Q: The target is a DUF3836 domain-containing protein from unclassified Dysgonomonas.

Target sequence: MKTKTFILIAVLFSSVSLFSQQRGTIVYNNIDNTGSVTTKECIAVDKQTLAPLTKSTYIFDADGNKIEKVVYTWSNSGWVAKQKNEYQCASSNQLASLIYTEWNAEKGEWSDKSEYLLHTYNDGGEWVATSQMRIDNTITNLVTEK

Starting binder: DDDDAEVEVTAKIPGLPKDVEVVLVEGDDIDIKDLKLDDDGTLRFKIKKKDIPKVLLLIKKKDDILNILKLLKDKNGNPTYTILKRKKQ

Computed backbone of the complex, before any changes:
Amino acid sequence: MKTKTFILIAVLFSSVSLFSQQRGTIVYNNIDNTGSVTTKECIAVDKQTLAPLTKSTYIFDADGNKIEKVVYTWSNSGWVAKQKNEYQCASSNQLASLIYTEWNAEKGEWSDKSEYLLHTYNDGGEWVATSQMRIDNTITNLVTEK
Amino acid sequence: DDDDAEVEVTAKIPGLPKDVEVVLVEGDDIDIKDLKLDDDGTLRFKIKKKDIPKVLLLIKKKDDILNILKLLKDKNGNPTYTILKRKKQ
């Protein structure tokens, strides 16, 4: 059954890590700050069955800026990667760029293609524009493909 | 008037096929509620007013990114959006 319900579930999993305030899920957070970076793991489970649903992992730099998020979904054999975001901050509260990459389940590896998003802000720190470009991550000397 | 007040965002995106996936790529620490895509290509959801400028959504089908939406506030503080243009390489 290919329905809109599947789409809604996928987006809810992306949002669930914020609070256990949502209907039918509980979120467990694990934070590790013993290394040169801080990592965080958020696991969402079904509130009634306690079955695992999604996991998000985060890496923060020494200044507390988020530099990576990876989202996983649960399968019978464990957590399977779904997508990752790689962040570069211009300041502690201002994201300069984002690289979005999906897991290729057929190949068992991250996709060759990513979406690169570059934000532009004015002097007051207000968003002005975002540039989007698809990039190829596997070529050492990048070759433009269309 | 309250930054914690929830508002409904409606985005009409022409030409969307069925079975698209909506992915939140910015604002993952944002509470987005009641997300749905109607048969006519209208995307609907609720968020807090304070979170509007933090949200960027990808709309995809399989390996194809169809649209990227940046949420904005208009001059009255109400939600609006723009669809990002992909630059050619």
């Amino acid at each position: 059954m290919k329905t809109k319900t599947f789409i809604l579930i996928a987006v809810l999993f992306s949002s669930v890590s914020l609070f256990s305030q949502q209907r039918g899920t509980i979120v467990y957070n694990n934070i590790d700050n013993t290394g040169s970076v801080t990592t965080k793991e958020c696991i969402a489970v079904d509130k009634q069955t306690l079955a695992p649903l999604t996991k998000s992992t985060y890496i923060f730099d020494a200044d507390g800026n988020k530099i990576e998020k990876v989202v996983y979904t649960w399968s019978n054999s464990g957590w399977v990667a779904k997508q990752k975001n790689e962040y570069q901050c211009a300041s502690s509260n201002q994201l300069a760029s984002l690289i979005y990459t999906e897991w290729n389940a057929e190949k068992g590896e991250w996709s060759d293609k990513s979406e690169y998003l570059l934000h532009t802000y004015n002097d007051g720190g207000e968003w002005v524009a975002t540039s989007q470009m698809r990039i190829d991550n596997t070529i050492t000397n990048l070759v433009t493909e269309k | 008037d309250d930054d914690d007040a929830e508002v409904e965002v409606t985005a009409k995106i022409p030409g969307l096929p069925k079975d698209v996936e909506v992915v939140l790529v910015e604002g993952d620490d944002i509470d987005i509620k009641d997300l749905k895509l109607d048969d006519d290509g209208t995307l609907r959801f609720k968020i807090k007013k304070k979170d509007i400028p933090k949200v960027l959504l990808l709309i995809k089908k399989k390996d194809d990114i169809l649209n990227i939406l940046k949420l904005l506030k208009d001059k009255n503080g109400n939600p609006t959006y723009t669809i990002l243009k992909r630059k050619k390489q």

A: All structures and binding outcomes here are predicted, not measured.

Q: In the first trial, is the binder predicted to attach better after Glu26 to Tyr, Asp31 to Glu and Leu35 to Pro?

A: No, it is predicted to attach far less well, with no reliable binding position. Binder strand residue Glu26 originally hydrogen-bonds to target His119, which bulky tyrosine may disrupt. In the binder's loop, Leu35 touches target Leu8 and Asp31 grazes target Gln21. Any of these substitutions could be responsible.

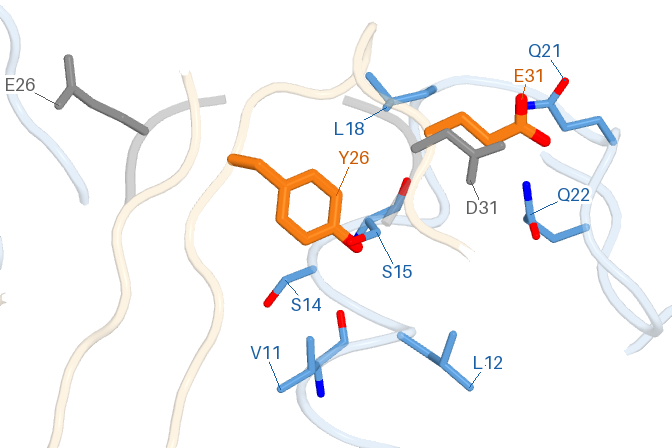
Glu26 to Tyr and Asp31 to Glu on the earlier pose, near target Gln21 and Gln22, with old side chains gray, new ones orange and target residues blue. Throughout, dashed lines are the polar contacts of just the one model drawn; the text goes by what most predictions agree on, which may be fewer bonds.

Q: Which is predicted to bind more strongly, the starting design or one with Asp31 to Glu and Leu35 to Met?

A: The variant appears stronger in the prediction and becomes the incumbent. Neither new loop residue holds a steady target contact, but the binder shifts and its Ile65 meets target Tyr100. The benefit may be indirect.

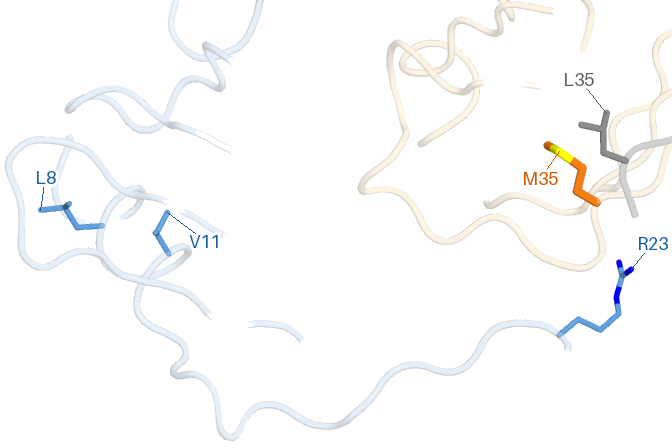
Leu35 to Met, with target Leu8, Val11 and Arg23.

Q: What happens with Glu21 to Trp and Leu84 to Asn?

A: Predicted binding deteriorates sharply, and no credible complex emerges. Tryptophan cannot replace the binder strand's salt bridge to target Lys82, while asparagine makes a loop contact with target Thr130 polar. Either could matter.

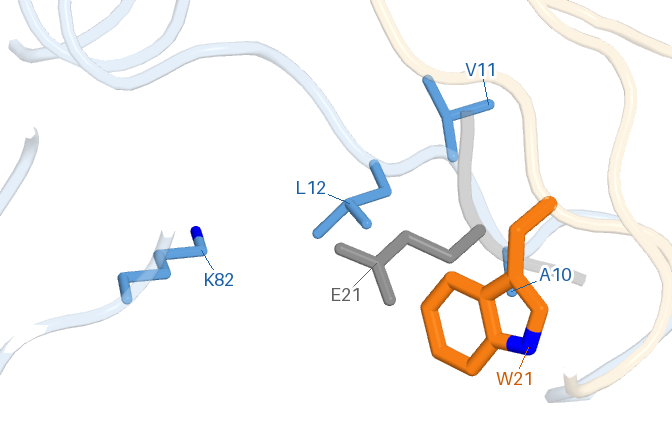
Glu21 to Trp, with target Lys82 and Leu12.

Q: Are Val23 to Thr, Val25 to Ile and Val55 to Ala an upgrade?

A: No, they are a predicted sideways move, so the incumbent stays. Among these binder strand positions, 23 only brushes the target and 55 makes no steady contact. Residue 25 keeps target Tyr100, loses Leu98 and moves its backbone hydrogen bond from target Tyr87 to Asn85.

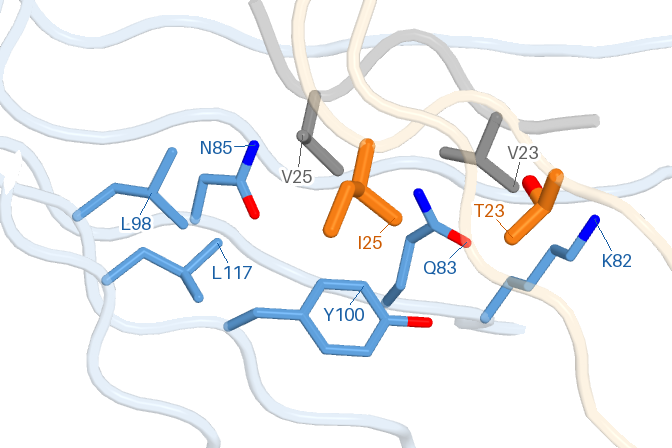
Val25 to Ile and Val23 to Thr, with target Asn85, Leu98 and Tyr100.

Q: Is a variant with Glu26 to Asp, Asp34 to Arg and Arg86 to Lys expected to bind worse than the incumbent?

A: Yes, far worse in the prediction, which finds no dependable placement. Binder Glu26 reaches target His119, and loop residue Arg86 pairs with target Glu115. Both replacements keep the charge but shorten the reach, so geometry may matter. Binder Asp34 has no steady contact to lose.

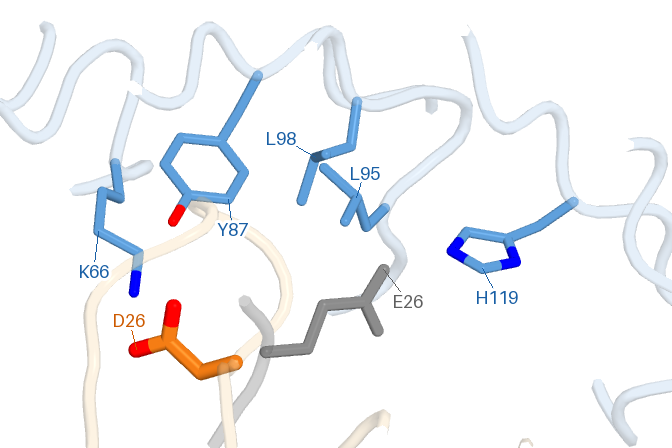
Glu26 to Asp on the earlier pose, with target Leu95, Leu98 and His119.

Q: Are Val23 to Lys, Glu26 to Tyr and Met35 to Pro bad news?

A: Yes, predicted binding suffers badly and the arrangement becomes uncertain. Binder Val23 and Met35 contribute little direct contact, unlike Glu26. Tyr26 and Pro35 also appear together in the first trial, so their effects remain entangled.

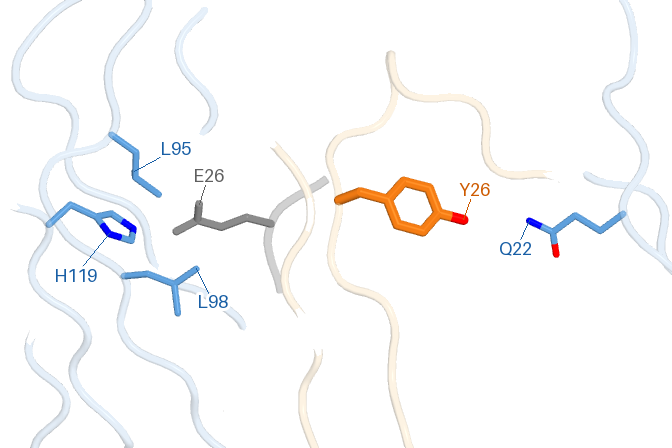
Glu26 to Tyr on the earlier pose, with target Leu95, Leu98 and His119.

Q: Does the modelled binder attach better with Leu58 to Lys, Leu84 to Met and Lys87 to Ser?

A: No, it is expected to attach far less well, without a trustworthy pose. Binder strand residue Leu58 lies against target Tyr100, where burying a charge could be costly. The other substitutions alter the binder loop that touches target Thr130 and bonds, backbone to backbone, with Gln132.

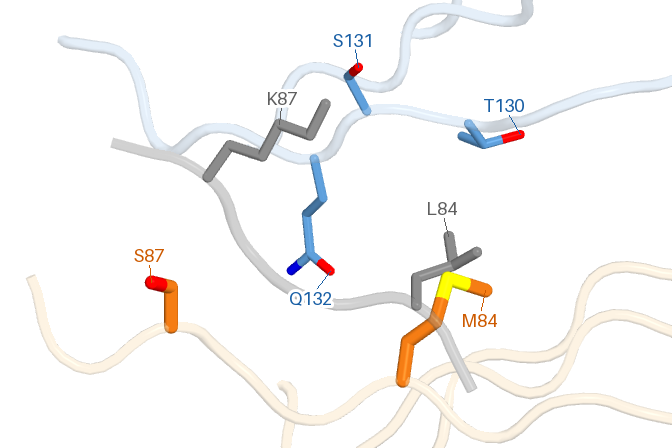
Leu84 to Met and Lys87 to Ser on the earlier pose, with target Thr130, Ser131 and Gln132.

Q: How does Val25 to Ile with Lys54 to Asn rank against the incumbent?

A: The variant is predicted to be stronger and takes over. Binder Ile25 touches target Leu98 and Tyr100, as valine does, while its backbone bond moves from target Tyr87 to Asn85. The extra carbon may fill this hydrophobic patch better, but the earlier trial containing Ile25 comes out level. Loop position 54 stays off the interface, yet could share the credit.

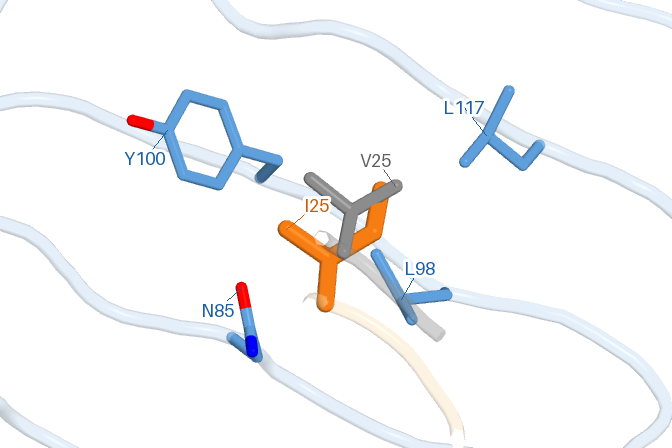
Val25 to Ile, with target Asn85, Leu98 and Tyr100.

Q: What do Leu58 to Met, Ile68 to Leu and Lys70 to Pro do to predicted binding?

A: It probably deteriorates greatly, leaving no convincing complex. In the incumbent, these strand residues cover target Tyr100, Leu117 with Gln132, and Trp127, respectively. Proline lacks the backbone hydrogen used in strand pairing, making it a suspect, though the other substitutions also reshape contacts.

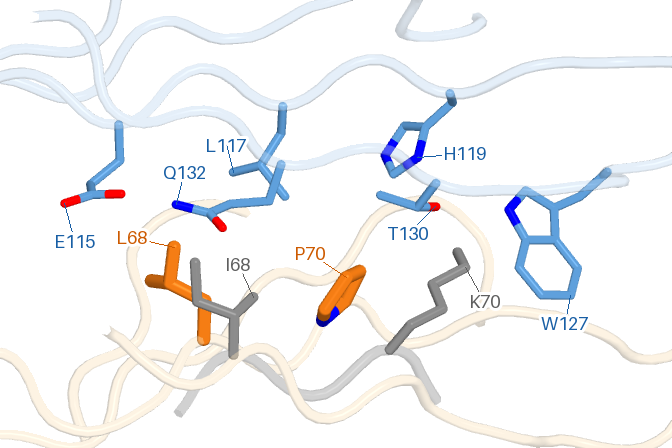
Ile68 to Leu and Lys70 to Pro, with target Leu117, Trp127 and Gln132.

Q: Is Asp28 to Asn with Ile68 to Met an upgrade?

A: No, it is a large predicted downgrade. Binder loop residue Asp28 forms salt bridges with target Lys66 and Lys69, whereas neutral asparagine only skims Lys66. Met68 retains its predecessor's contacts, which points toward the lost charge, although the shifted binder also loses other contacts with target Gln132.

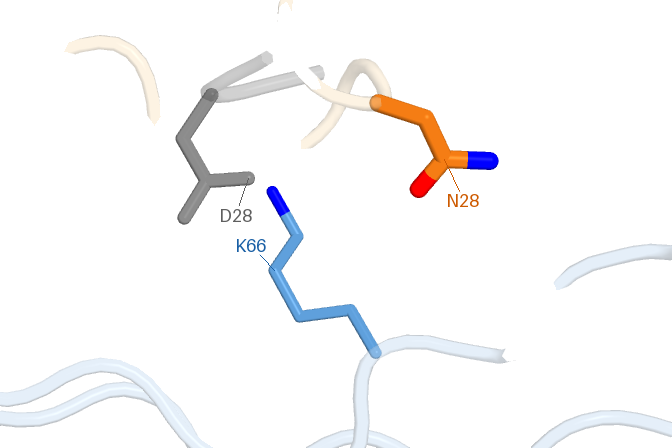
Asp28 to Asn near target Lys66, with the old binder laid onto the new pose.

Q: Is Val22 to Ile with Lys87 to Arg predicted to bind worse?

A: Yes, it is expected to. Binder Arg87 keeps the backbone bond to target Gln132 but loses lysine's contact and hydrogen bond with Ser131, perhaps because its broader tip fits poorly. Binder Ile65 also leaves target Tyr100. Strand position 22 has no steady contact either way.

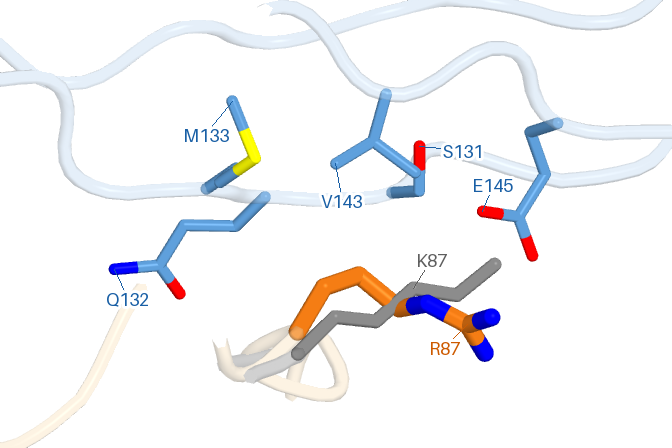
Lys87 to Arg, with target Ser131, Gln132 and Met133.

Q: Is it bad news to combine Ile25 to Arg, Asp28 to Val and Ile68 to Thr?

A: Yes, modelled binding suffers heavily, with no settled placement. The binder brings a charge to target Leu98 and Tyr100, removes the partner of target Lys66 and Lys69, and offers less hydrophobic surface to target Leu117. Each is a plausible mismatch.

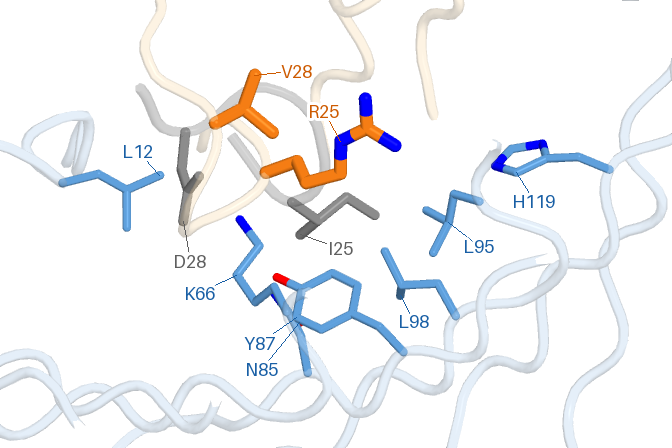
Ile25 to Arg and Asp28 to Val on the earlier pose, with target Lys66, Asn85 and Leu98.

Q: Is the binder expected to attach better after Ile25 to Val and Glu31 to Asp?

A: No, with these reversions it is predicted to attach far less well. Binder Val25 still touches target Leu98 and Tyr100, and position 31 gives up only a glancing contact with target Ser20. Binder Leu84 and Lys87 lose target Gln132 as the pose moves, but the local contacts hardly explain so large a drop.

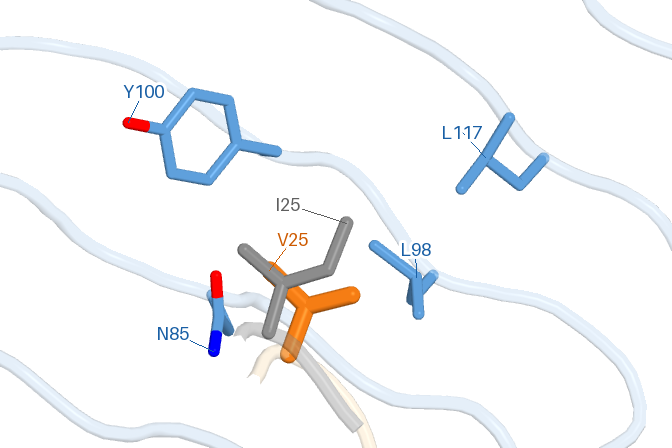
Ile25 to Val, with target Asn85, Leu98 and Tyr100.

Q: Which is expected to bind more strongly, the incumbent or a variant with Glu26 to Leu and Arg86 to Tyr?

A: The incumbent, by a wide predicted margin, and the variant's position is unresolved. Leucine's side chain cannot hydrogen-bond to target His119, and tyrosine cannot form a salt bridge with target Glu115.

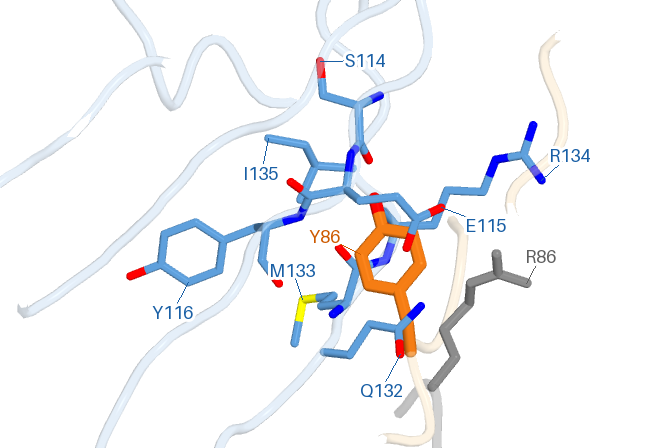
Arg86 to Tyr on the earlier pose, with target Glu115, Gln132 and Arg134.

Q: What happens with Ile25 to Phe, Asp63 to Ser and Lys70 to Gln?

A: Computed binding falls steeply, with no reliable fit. Phenylalanine may be too large beside target Leu98 and Tyr100, and glutamine may cover target Trp127 less well than lysine's long chain. Binder loop residue Asp63 only grazes target Glu102.

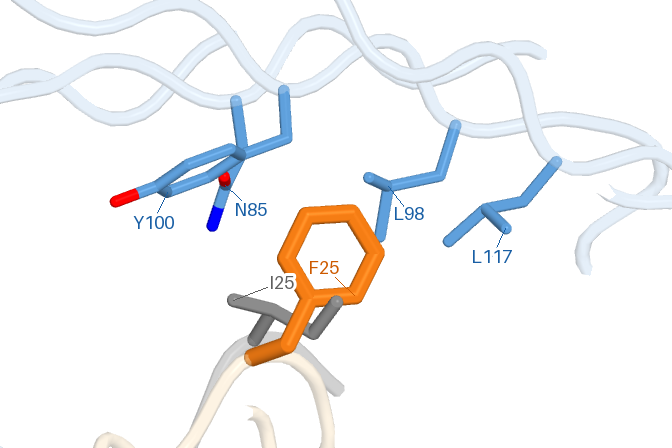
Ile25 to Phe on the earlier pose, with target Leu98 and Tyr100.

Q: Are Leu72 to Lys, Lys85 to Pro and Arg86 to Lys an upgrade?

A: No, a predicted downgrade. Binder strand position 72 still touches target Trp127, and loop position 85 still brushes target Gln132. Lys86, however, loses arginine's salt bridge to target Glu115 and its contacts with Met133 and Arg134. Charge alone seems insufficient, though the neighbouring proline could also distort the loop.

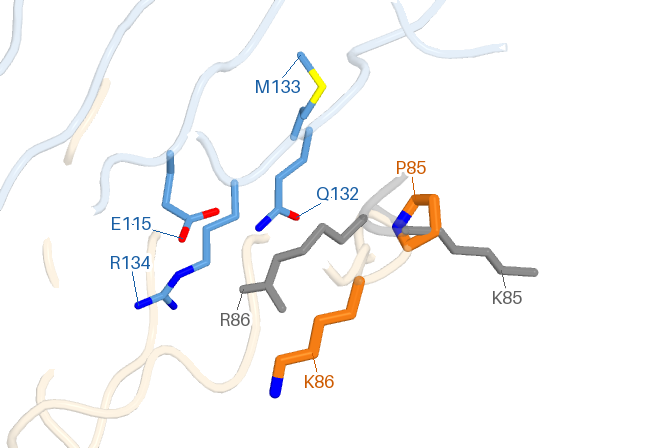
Arg86 to Lys and Lys85 to Pro, with target Glu115, Gln132 and Met133.

Q: Is a variant with Lys33 to Asn, Leu72 to Ile and Ile83 to Val expected to bind worse?

A: No, it is predicted to bind better and becomes the incumbent. Binder Ile72 stays against target Trp127, and binder Lys70 gains contact with target His119 as Glu26 eases away, keeping its hydrogen bond. Isoleucine's branching suits strands, which may help. Loop residue 33 and strand residue 83 lack steady contacts but could act indirectly.

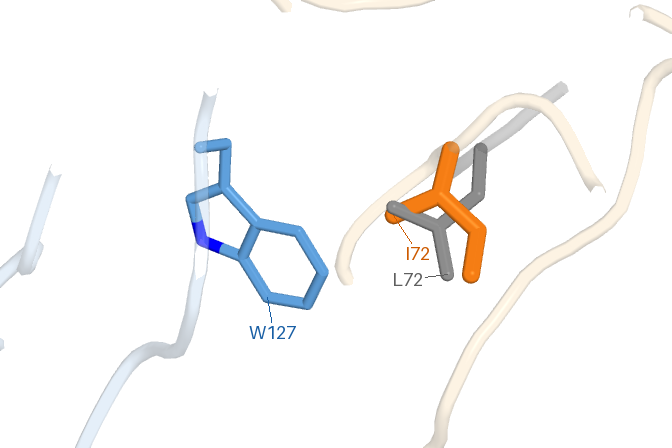
Leu72 to Ile, with target Trp127.

Q: Is Arg86 to Asp with Gln89 to Phe bad news?

A: Yes, predicted binding suffers. Both binder loop positions disengage. Aspartate would be expected to repel target Glu115, and Phe89 loses glutamine's contact with target Met133 and its hydrogen bond to the Arg134 backbone. Binder Lys85 moves against target Glu115 and Gln132, apparently without making up the loss.

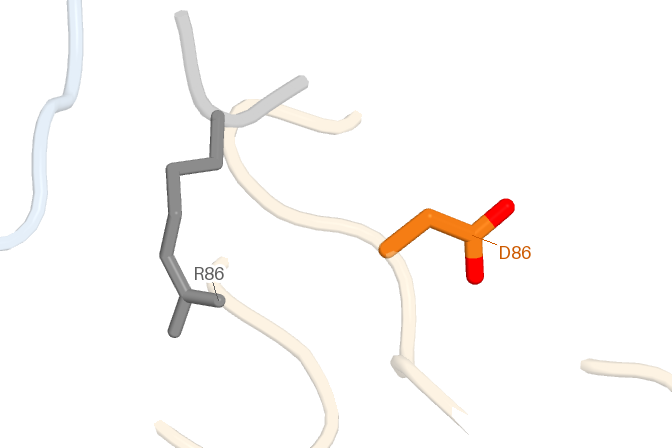
Arg86 to Asp, with the old binder laid onto the new pose and no target residue near enough to draw.

Q: Does the modelled binder attach better with Glu26 to Lys and Leu84 to Phe?

A: No, it is predicted to attach far less well, with no believable pose. Lysine cannot accept a hydrogen bond from target His119 as glutamate can, and phenylalanine may crowd target Thr130 and Gln132, where binder Leu84 rests.

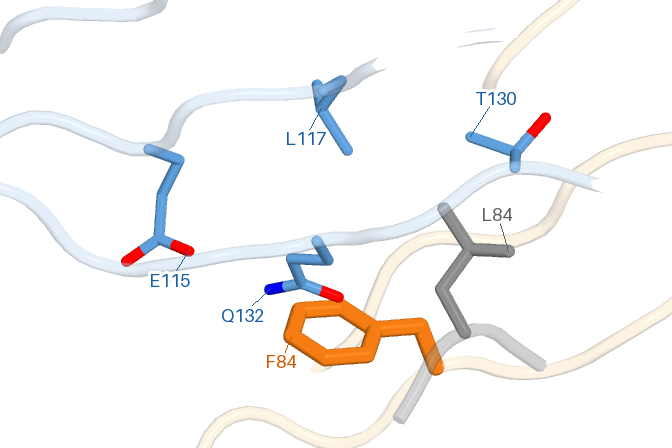
Leu84 to Phe on the earlier pose, with target Thr130 and Gln132.

Q: Which design is best overall?

A: The incumbent, predicted to bind far better than the start, with a confidently modelled interface. It carries Val25 to Ile, Asp31 to Glu, Lys33 to Asn, Leu35 to Met, Lys54 to Asn, Leu72 to Ile and Ile83 to Val.

Final binder: DDDDAEVEVTAKIPGLPKDVEVVLIEGDDIEINDMKLDDDGTLRFKIKKKDIPNVLLLIKKKDDILNILKLIKDKNGNPTYTVLKRKKQ

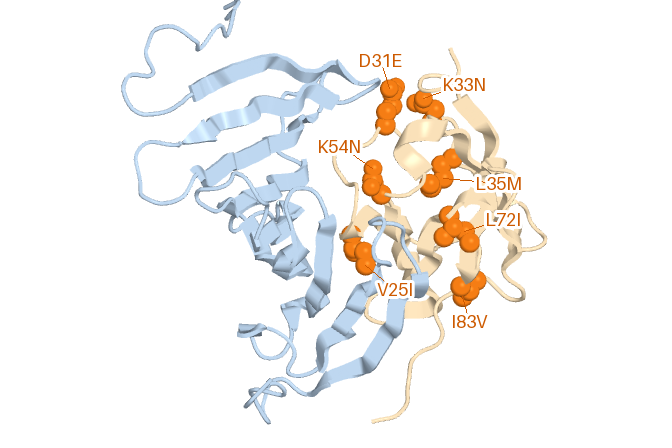
The final complex, with the target pale blue, the binder pale orange and side chains differing from the start as orange spheres.

Q: What does this target want from a binder?

A: The predictions favor medium-sized hydrophobic side chains along its strands. Binder Ile25, Leu58 and Ile65 gather around target Tyr100, Leu56 and Ile68 meet target Leu117, Lys70 and Ile72 cover target Trp127, and Leu84 rests on target Thr130 and Gln132.

They also favor matched polar partners: binder Glu21 with target Lys82, Glu26 with His119, Asp28 with Lys66 and Lys69, Lys60 with Glu102, and Arg86 with Glu115. The binder's tail adds hydrogen bonds from Lys87 and Gln89 to the target backbone.

The predictions argue against replacing binder Glu26, Asp28 or Arg86, even conservatively, against charged or aromatic side chains at 25, and against disturbing Leu58, Ile68, Lys70 or Leu84. Every trial combines substitutions, so these individual preferences remain inferences.